The target was an ABC transporter from Enterobacterales.

Target sequence: MTCVMVTHDQEEAMTMAGRIAIMNRGKFVQIGEPEEIYEHPTTRHSAEFIGSVNVFEGLVKERLEDGLVLSSPGLMHPLKVDPDASVVDNVPVWVALRPEKIMLCDEPPADGYNFAVGEVIHIAYLGDLSIYHVRLQSGQMLSAQLQNEHRHRKGTPTWGDEVRLCWDADSCVVLTV

Starting minibinder sequence: LKRNKDFLAIIINDPEGNDEAWKKQLRKAAKEGGLAEQLKENGATPEEVKAFEEFLKELAKEQ

Modelled complex:
């Protein structure tokens, strides 16, 4: 027998429910299993409502066989995302990128996509992980959730450090609304 | 993490964050009609739609 709960406590809902429906302004926006809602939001509202997210404005500039290349005023280097035939060239879109999908990288990616350089302005230490708040050259803030590894001796970023952050094309979710 | 397959949670974005605010929002949307059809169009099962309709009936009685 199916039961319904209505709540504004997303953590409880995401933990105990088999399926989630998000309602905004009296309209259903998305329904699915918790993982689907988190990993595949269909709108900016869903992406921003559940968990933490970085959002870049973007325009499609080039279509490749294996992806779309977008420009963003928030980034000095292009984004490359998975192919999406529904996205129209030169029409504004949004790119959602979760903090836990971002990595530190020592060298720029060879293809020149999906990285940013910025200054660490805040670190929230949470034990086995930390949230780094990085100011990009554009002024846009980027949050990255990085593991705190006890055995690693590589330089751990601290306040004021310049860092390079990288992510994969399939970590980006393109949103038109 | 254990999930309950028979449990649908509806998360409402409500800036005021209290039970009366989301109930008012939901009652208003229910009067406008089409909520159950929207839920179905978003992929809800017949059982989920039926449970939501019963929830709305109970919500209307609480006024």
């Amino acid at each position: 027998m199916t039961c319904v709960m209505v709540t504004h406590d997303q953590e409880e809902a995401m933990t105990m429910a088999g399926r989630i429906a998000i309602m905004n302004r009296g309209k259903f926006v998305q329904i699915g299993e918790p993982e689907e809602i988190y990993e595949h939001p269909t709108t900016r509202h869903s992406a921003e409502f559940i968990g933490s997210v970085n959002v870049f404005e973007g325009l499609v500039k080039e279509r490749l066989e294996d992806g779309l290349v977008l420009s963003s005023p928030g980034l000095m280097h292009p984004l490359k995302v998975d192919p999406d035939a529904s996205v129209v060239d030169n029409v504004p879109v949004w790119v959602a990128l979760r903090p836990e999908k971002i990595m530190l990288c020592d060298e720029p990616p060879a293809d020149g996509y999906n990285f940013a350089v910025g200054e660490v302005i805040h670190i929230a230490y949470l034990g086995d992980l930390s949230i780094y708040h990085v100011r990009l050259q554009s002024g846009q803030m980027l949050s990255a959730q990085l593991q705190n590894e006890h055995r690693h001796r590589k330089g751990t970023p601290t306040w004021g450090d310049e860092v390079r952050l990288c992510w994969d094309a399939d970590s980006c979710v393109v949103l038109t609304v | 993490l254990k999930r309950n397959k028979d449990f649908l949670a509806i998360i409402i974005n409500d800036p005021e964050g209290n039970d009366e605010a989301w109930k008012k929002q939901l009652r208003k949307a229910a009067k406008e009609g089409g909520l159950a059809e929207q839920l179905k169009e978003n992929g809800a099962t017949p059982e989920e739609v039926k449970a939501f309709e019963e929830f709305l009936k109970e919500l209307a009685k609480e006024q």

All structures and binding outcomes described here were predicted by a computational model rather than measured.

The first mutant was Asn13→Phe, in a binder loop. Asn13 made a backbone hydrogen bond with target Met23 and rested against target His45 and Phe49. Predicted affinity stayed about the same. The phenylalanine kept the backbone bond and the Phe49 contact but lost His45, so an aromatic ring apparently offered no net advantage. The starting sequence remained the best design so far.

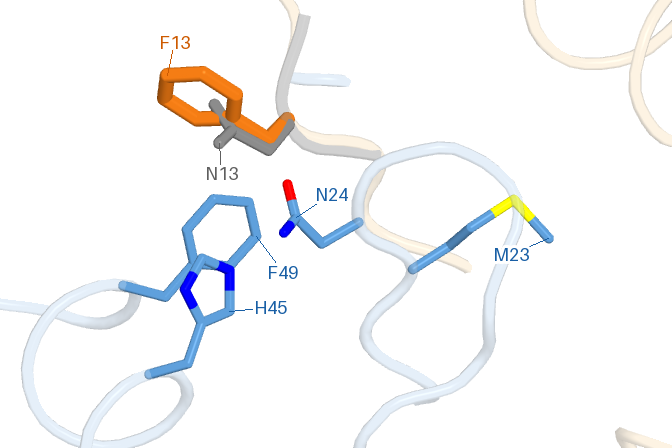
Asn13→Phe near target Met23, His45 and Phe49, with the old side chain gray, the new one orange and target residues blue. These views use one predicted model apiece and draw its polar contacts as dashes; the text follows the consensus of the predictions, so the two can differ.

Next came Phe7→Met/Ile11→Pro, both in the binder's strand. Phe7 lay against target Cys3, Met5, Met16 and Ala17. Ile11 touched target Gln10, Ala13, Ile20 and Phe49, and its backbone bonded to Ala21 and Met23. The pair was predicted to strengthen binding and was carried forward. Met7 lost the Met16 contact but preserved backbone bonds to target Gly18 and Arg19. Proline, which has no amide hydrogen to donate, kept Ile20 and Phe49 but neither backbone bond. Less bulk may have let the strand settle better, although neither change could be credited alone.

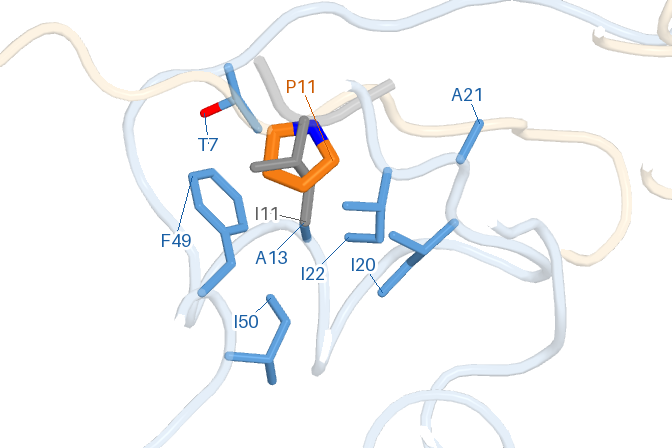
Ile11→Pro among target Ala13, Ile20, Ala21 and Phe49.

Asp6→Met altered the loop just before the strand, where the aspartate touched target Met1 and shared a backbone bond with Cys3. Predicted affinity fell sharply, and the change was dropped. The binder shifted: its Met6 reached target Ala21 and added a backbone bond to Met5, while binder Asn4 lost its bonds to target Met16 and Gly18. The long hydrophobic side chain may have pulled the loop out of register as it became buried.

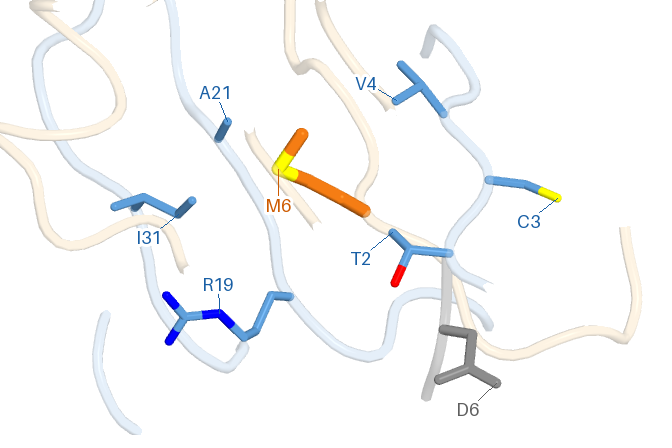
Asp6→Met, with the old binder laid onto the new pose, near target Cys3, Arg19 and Ala21.

Pro11→Gly removed the binder ring that sat against target Ile20 and Phe49. The mutant was predicted to bind about as well as the best design so far, so proline stayed. Glycine gave up that packing but restored backbone bonds to target Ala21 and Met23. The two kinds of interaction seemed to be worth roughly the same here.

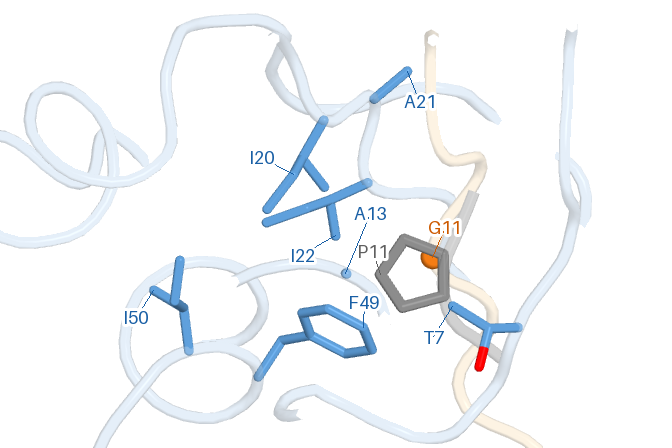
Pro11→Gly beside target Ile20, Ala21 and Phe49.

In the binder's second helix, Asn42→Leu replaced a side chain that hydrogen-bonded to the backbone of target Phe28 and Gln30 and touched Ile31. The modelled interface improved, making this the best design so far. Leucine lay along target Phe28, Val29 and Gln30. This strand is largely hydrophobic, and covering it was probably worth more than polar bonds that water could also supply.

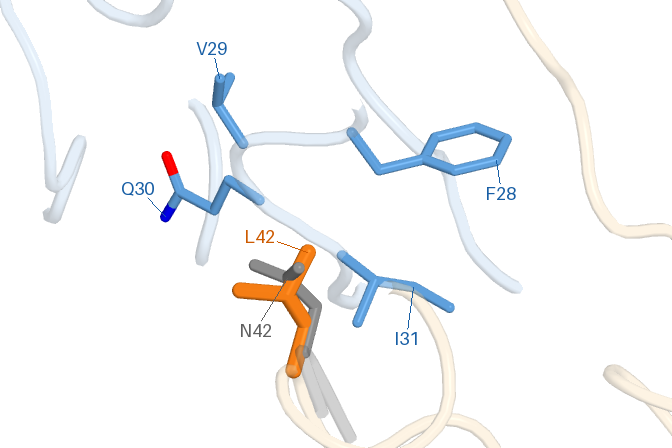
Asn42→Leu against target Phe28, Val29, Gln30 and Ile31.

Leu1→Ser changed the binder's amino terminus, which leaned on target Thr15. Predicted affinity hardly moved, and leucine was retained. Serine found no lasting partner, suggesting that the terminal contact had contributed little.

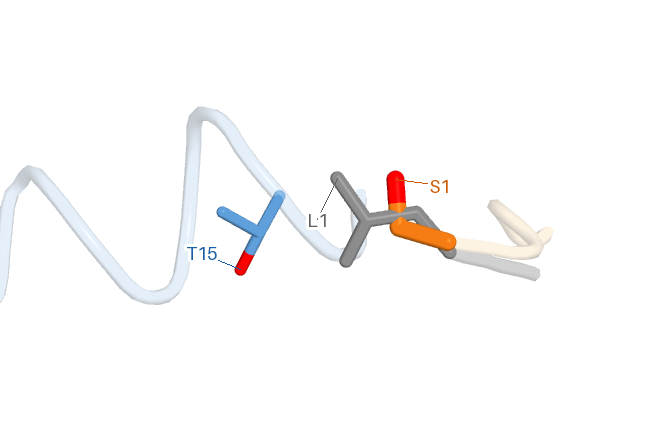
Leu1→Ser next to target Thr15.

Lys5→Ala shortened a binder loop residue that only grazed target Gly18. The modelled interface was essentially unchanged, so lysine stayed. Alanine made the same glancing contact, and the long charged side chain therefore looked dispensable.

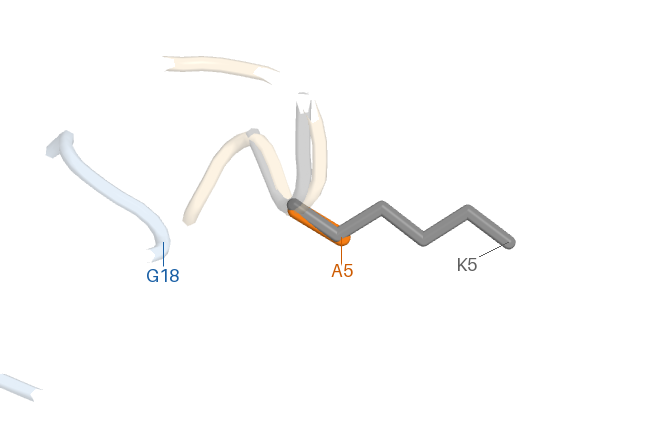
Lys5→Ala near target Gly18.

The next mutant was Asp6→Asn/Ala9→Tyr. Binder Asp6 touched target Met1 and bonded to the Cys3 backbone, while Ala9, in the strand, touched target Ala13 and paired with the backbone of Arg19 and Ala21. Predicted binding held level, and neither change was kept. Asparagine reproduced the aspartate's contacts. Tyrosine additionally reached target Met5, Thr7, Glu12, Met16 and Ala17, but binder Met7 lost target Ala17 and binder Ile10 lost target Val6. Gains at one position may have been cancelled by losses at its neighbours.

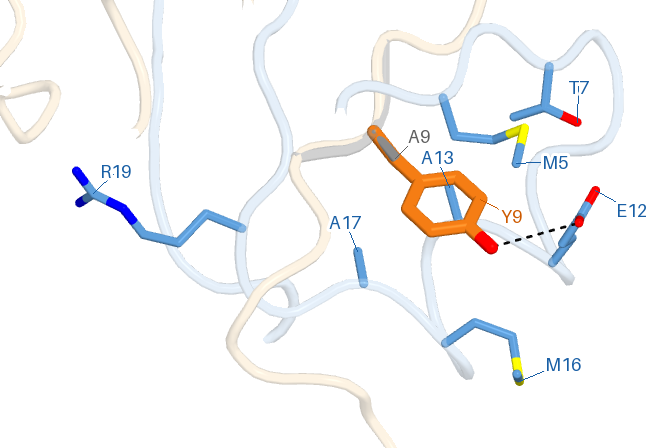
Ala9→Tyr among target Met5, Thr7, Glu12, Ala13 and Met16.

Gly43→Tyr put a ring into the loop after the binder's second helix, where the glycine backbone hydrogen-bonded to target Arg19. This made no appreciable difference to predicted affinity, and glycine remained. Tyrosine kept the bond, presumably because it needed only the backbone, and the ring itself found no target contact.

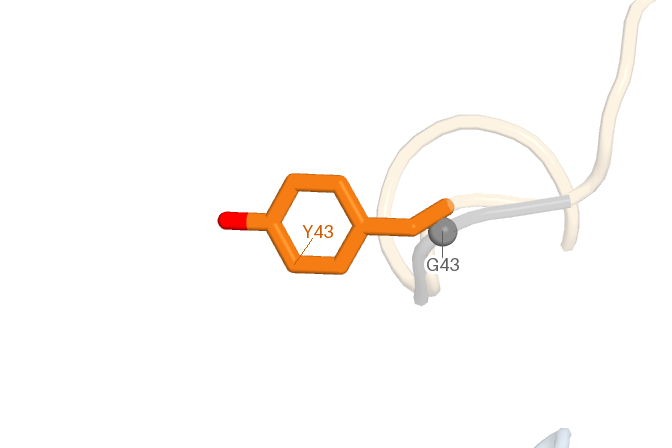
Gly43→Tyr, with no target residue close enough to be drawn.

Arg3→Lys exchanged one positive residue for another in the binder's opening loop. Arginine formed a salt bridge with target Glu35, bonded to the Met14 backbone and touched Pro34. The two versions were predicted to bind similarly, so arginine stayed. Lysine lost those interactions and rested on target Met16 and Ala17, which suggested that the salt bridge was replaceable.

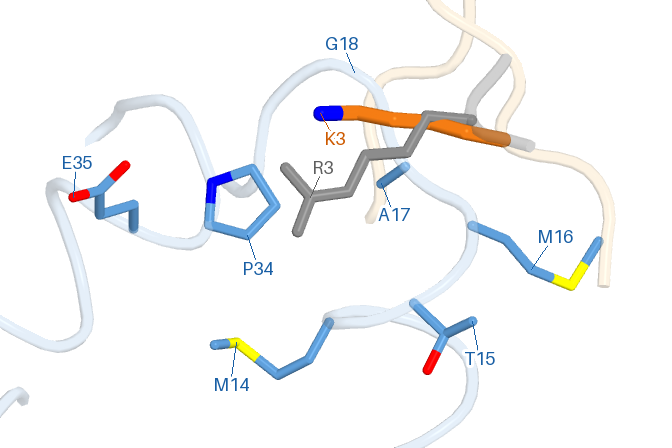
Arg3→Lys near target Met14, Met16, Ala17, Pro34 and Glu35.

Ala9→Leu/Leu35→Phe enlarged two binder residues: the strand alanine facing target Ala13, and a leucine in the second helix resting on target Phe28. The modelled interface deteriorated, and both changes were discarded. Leu9 added target Met5, Thr7 and Ala17, and Phe35 added target Met23. However, binder Met7, Ile10 and Gln38 lost their respective packing with target Ala17, Val6 and Phe28. Crowding was a plausible cause. Since tyrosine had been tolerated at position 9 in another pair, size there was not a sufficient explanation, and the responsible change remained uncertain.

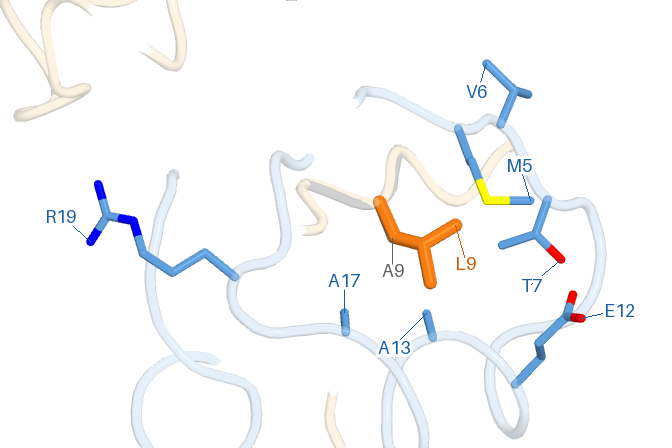
Ala9→Leu among target Met5, Thr7, Ala13 and Ala17.

Thr45→Val changed a binder loop residue at the fringe of target Arg19. Predicted affinity was steady, and threonine was kept. The similarly shaped valine also only brushed Arg19, so the hydroxyl group probably mattered little.

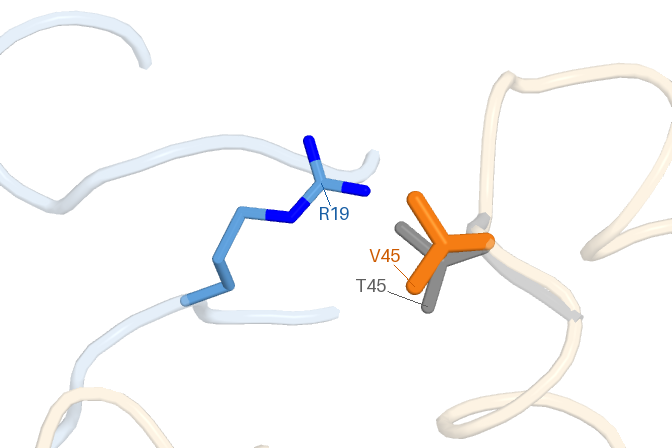
Thr45→Val near target Arg19.

In the binder's first helix, Trp22→Ala removed a large ring that lay on target Val6. Predicted affinity rose, and this mutant became the best design so far. Alanine touched target His8, binder Gly17 and Asp19 gained hydrogen bonds to that same residue, and binder Pro11 reached target Gln10, although binder Ile12 lost target Val6. Removing the ring probably allowed the helix and its preceding loop to settle against the target's His8 loop.

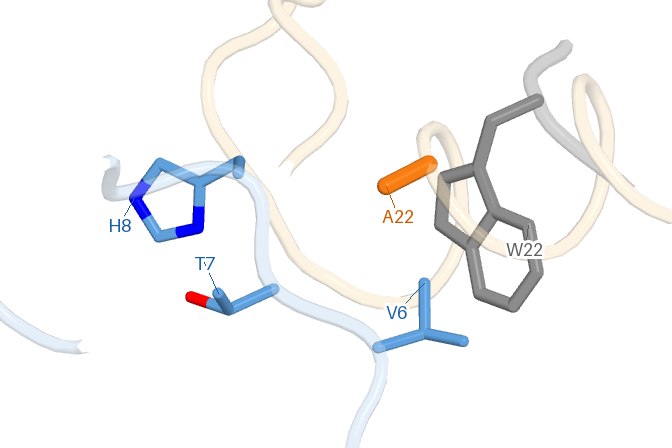
Trp22→Ala beside target Val6, Thr7 and His8.

Asn4→Met altered a binder loop residue whose backbone bonded to target Met16 and Gly18. The modelled interface neither improved nor deteriorated, and asparagine stayed. Methionine preserved both bonds, consistent with a position that worked through its main chain.

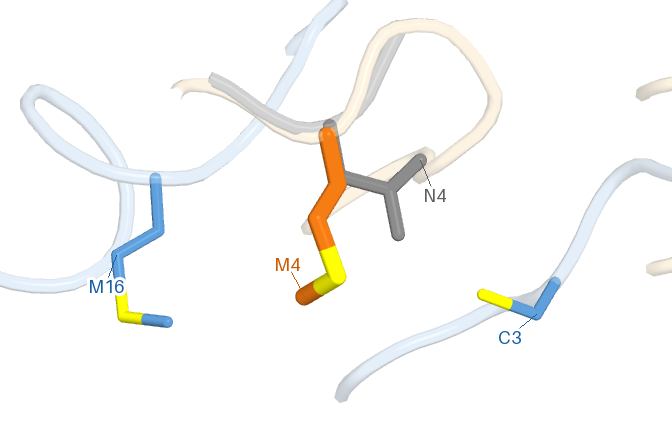
Asn4→Met near target Cys3 and Met16.

Arg3→Lys then appeared again, now alongside Ala22. Here the binder's arginine touched target Met16, Ala17 and Pro34 and formed its salt bridge with Glu35. Predicted binding was much the same, and the change was not adopted. Lysine retained only Ala17, again suggesting that this charge pair added little.

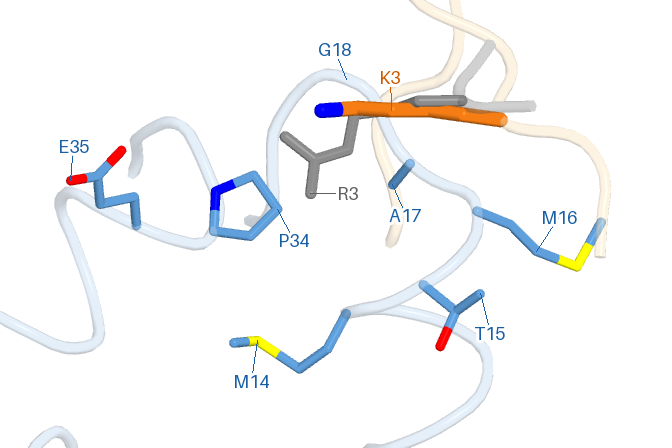
Arg3→Lys beside target Met16, Ala17, Pro34 and Glu35.

Asn13→Pro changed the loop following the binder's strand, where asparagine now touched only target Phe49. Predicted affinity remained comparable, so asparagine was retained. Proline kept Phe49 and added target Gln10, while binder Gly17 lost its bond to target His8, possibly an even trade.

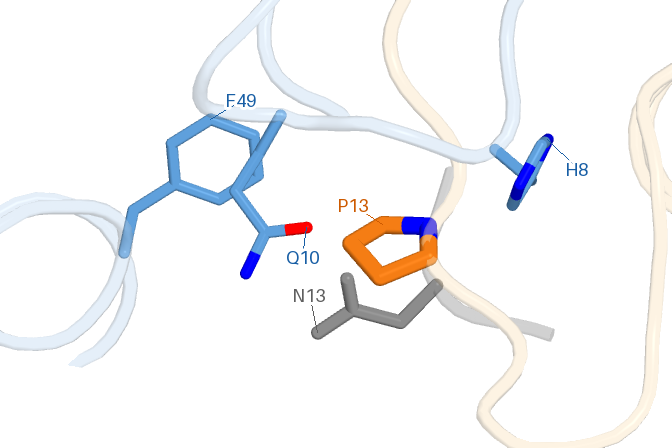
Asn13→Pro near target His8, Gln10 and Phe49.

The best design overall carried Phe7→Met/Ile11→Pro/Trp22→Ala/Asn42→Leu. It was predicted to bind far better than the start, and its interface was modelled with confidence.

Final minibinder sequence: LKRNKDMLAIPINDPEGNDEAAKKQLRKAAKEGGLAEQLKELGATPEEVKAFEEFLKELAKEQ

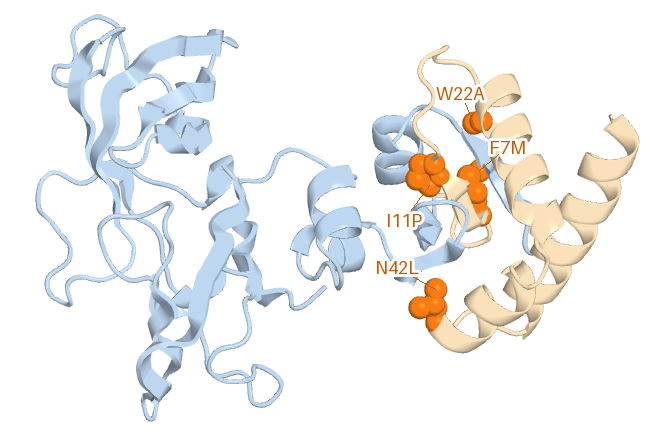
The whole final complex, with the target pale blue, the binder pale orange and side chains that differ from the start as orange spheres.

So what did this target want from a binder? The predictions favored a central segment, binder residues 6 to 12, pairing its backbone with target Cys3, Met5 and Thr7 on one side and Gly18, Arg19 and Ala21 on the other. Binder Met7, Leu8, Ala9 and Ile10 supplied hydrophobic packing, and proline or glycine served about equally at position 11. Around this core, the predictions favored leucine at binder position 42, joining Leu35 and Leu39 over target Phe28, and a small side chain at position 22, near target His8.

They also favored keeping binder position 6 short and polar, as aspartate or asparagine. The things to avoid were methionine there, which shifted the modelled pose, and the combination of leucine at 9 with phenylalanine at 35. The changes tried at binder loop positions 1, 3, 4, 5, 13, 43 and 45 made little predicted difference. Extra contacts from a larger side chain did not by themselves raise predicted affinity, and what seemed to count was whether the neighbouring residues also stayed well seated.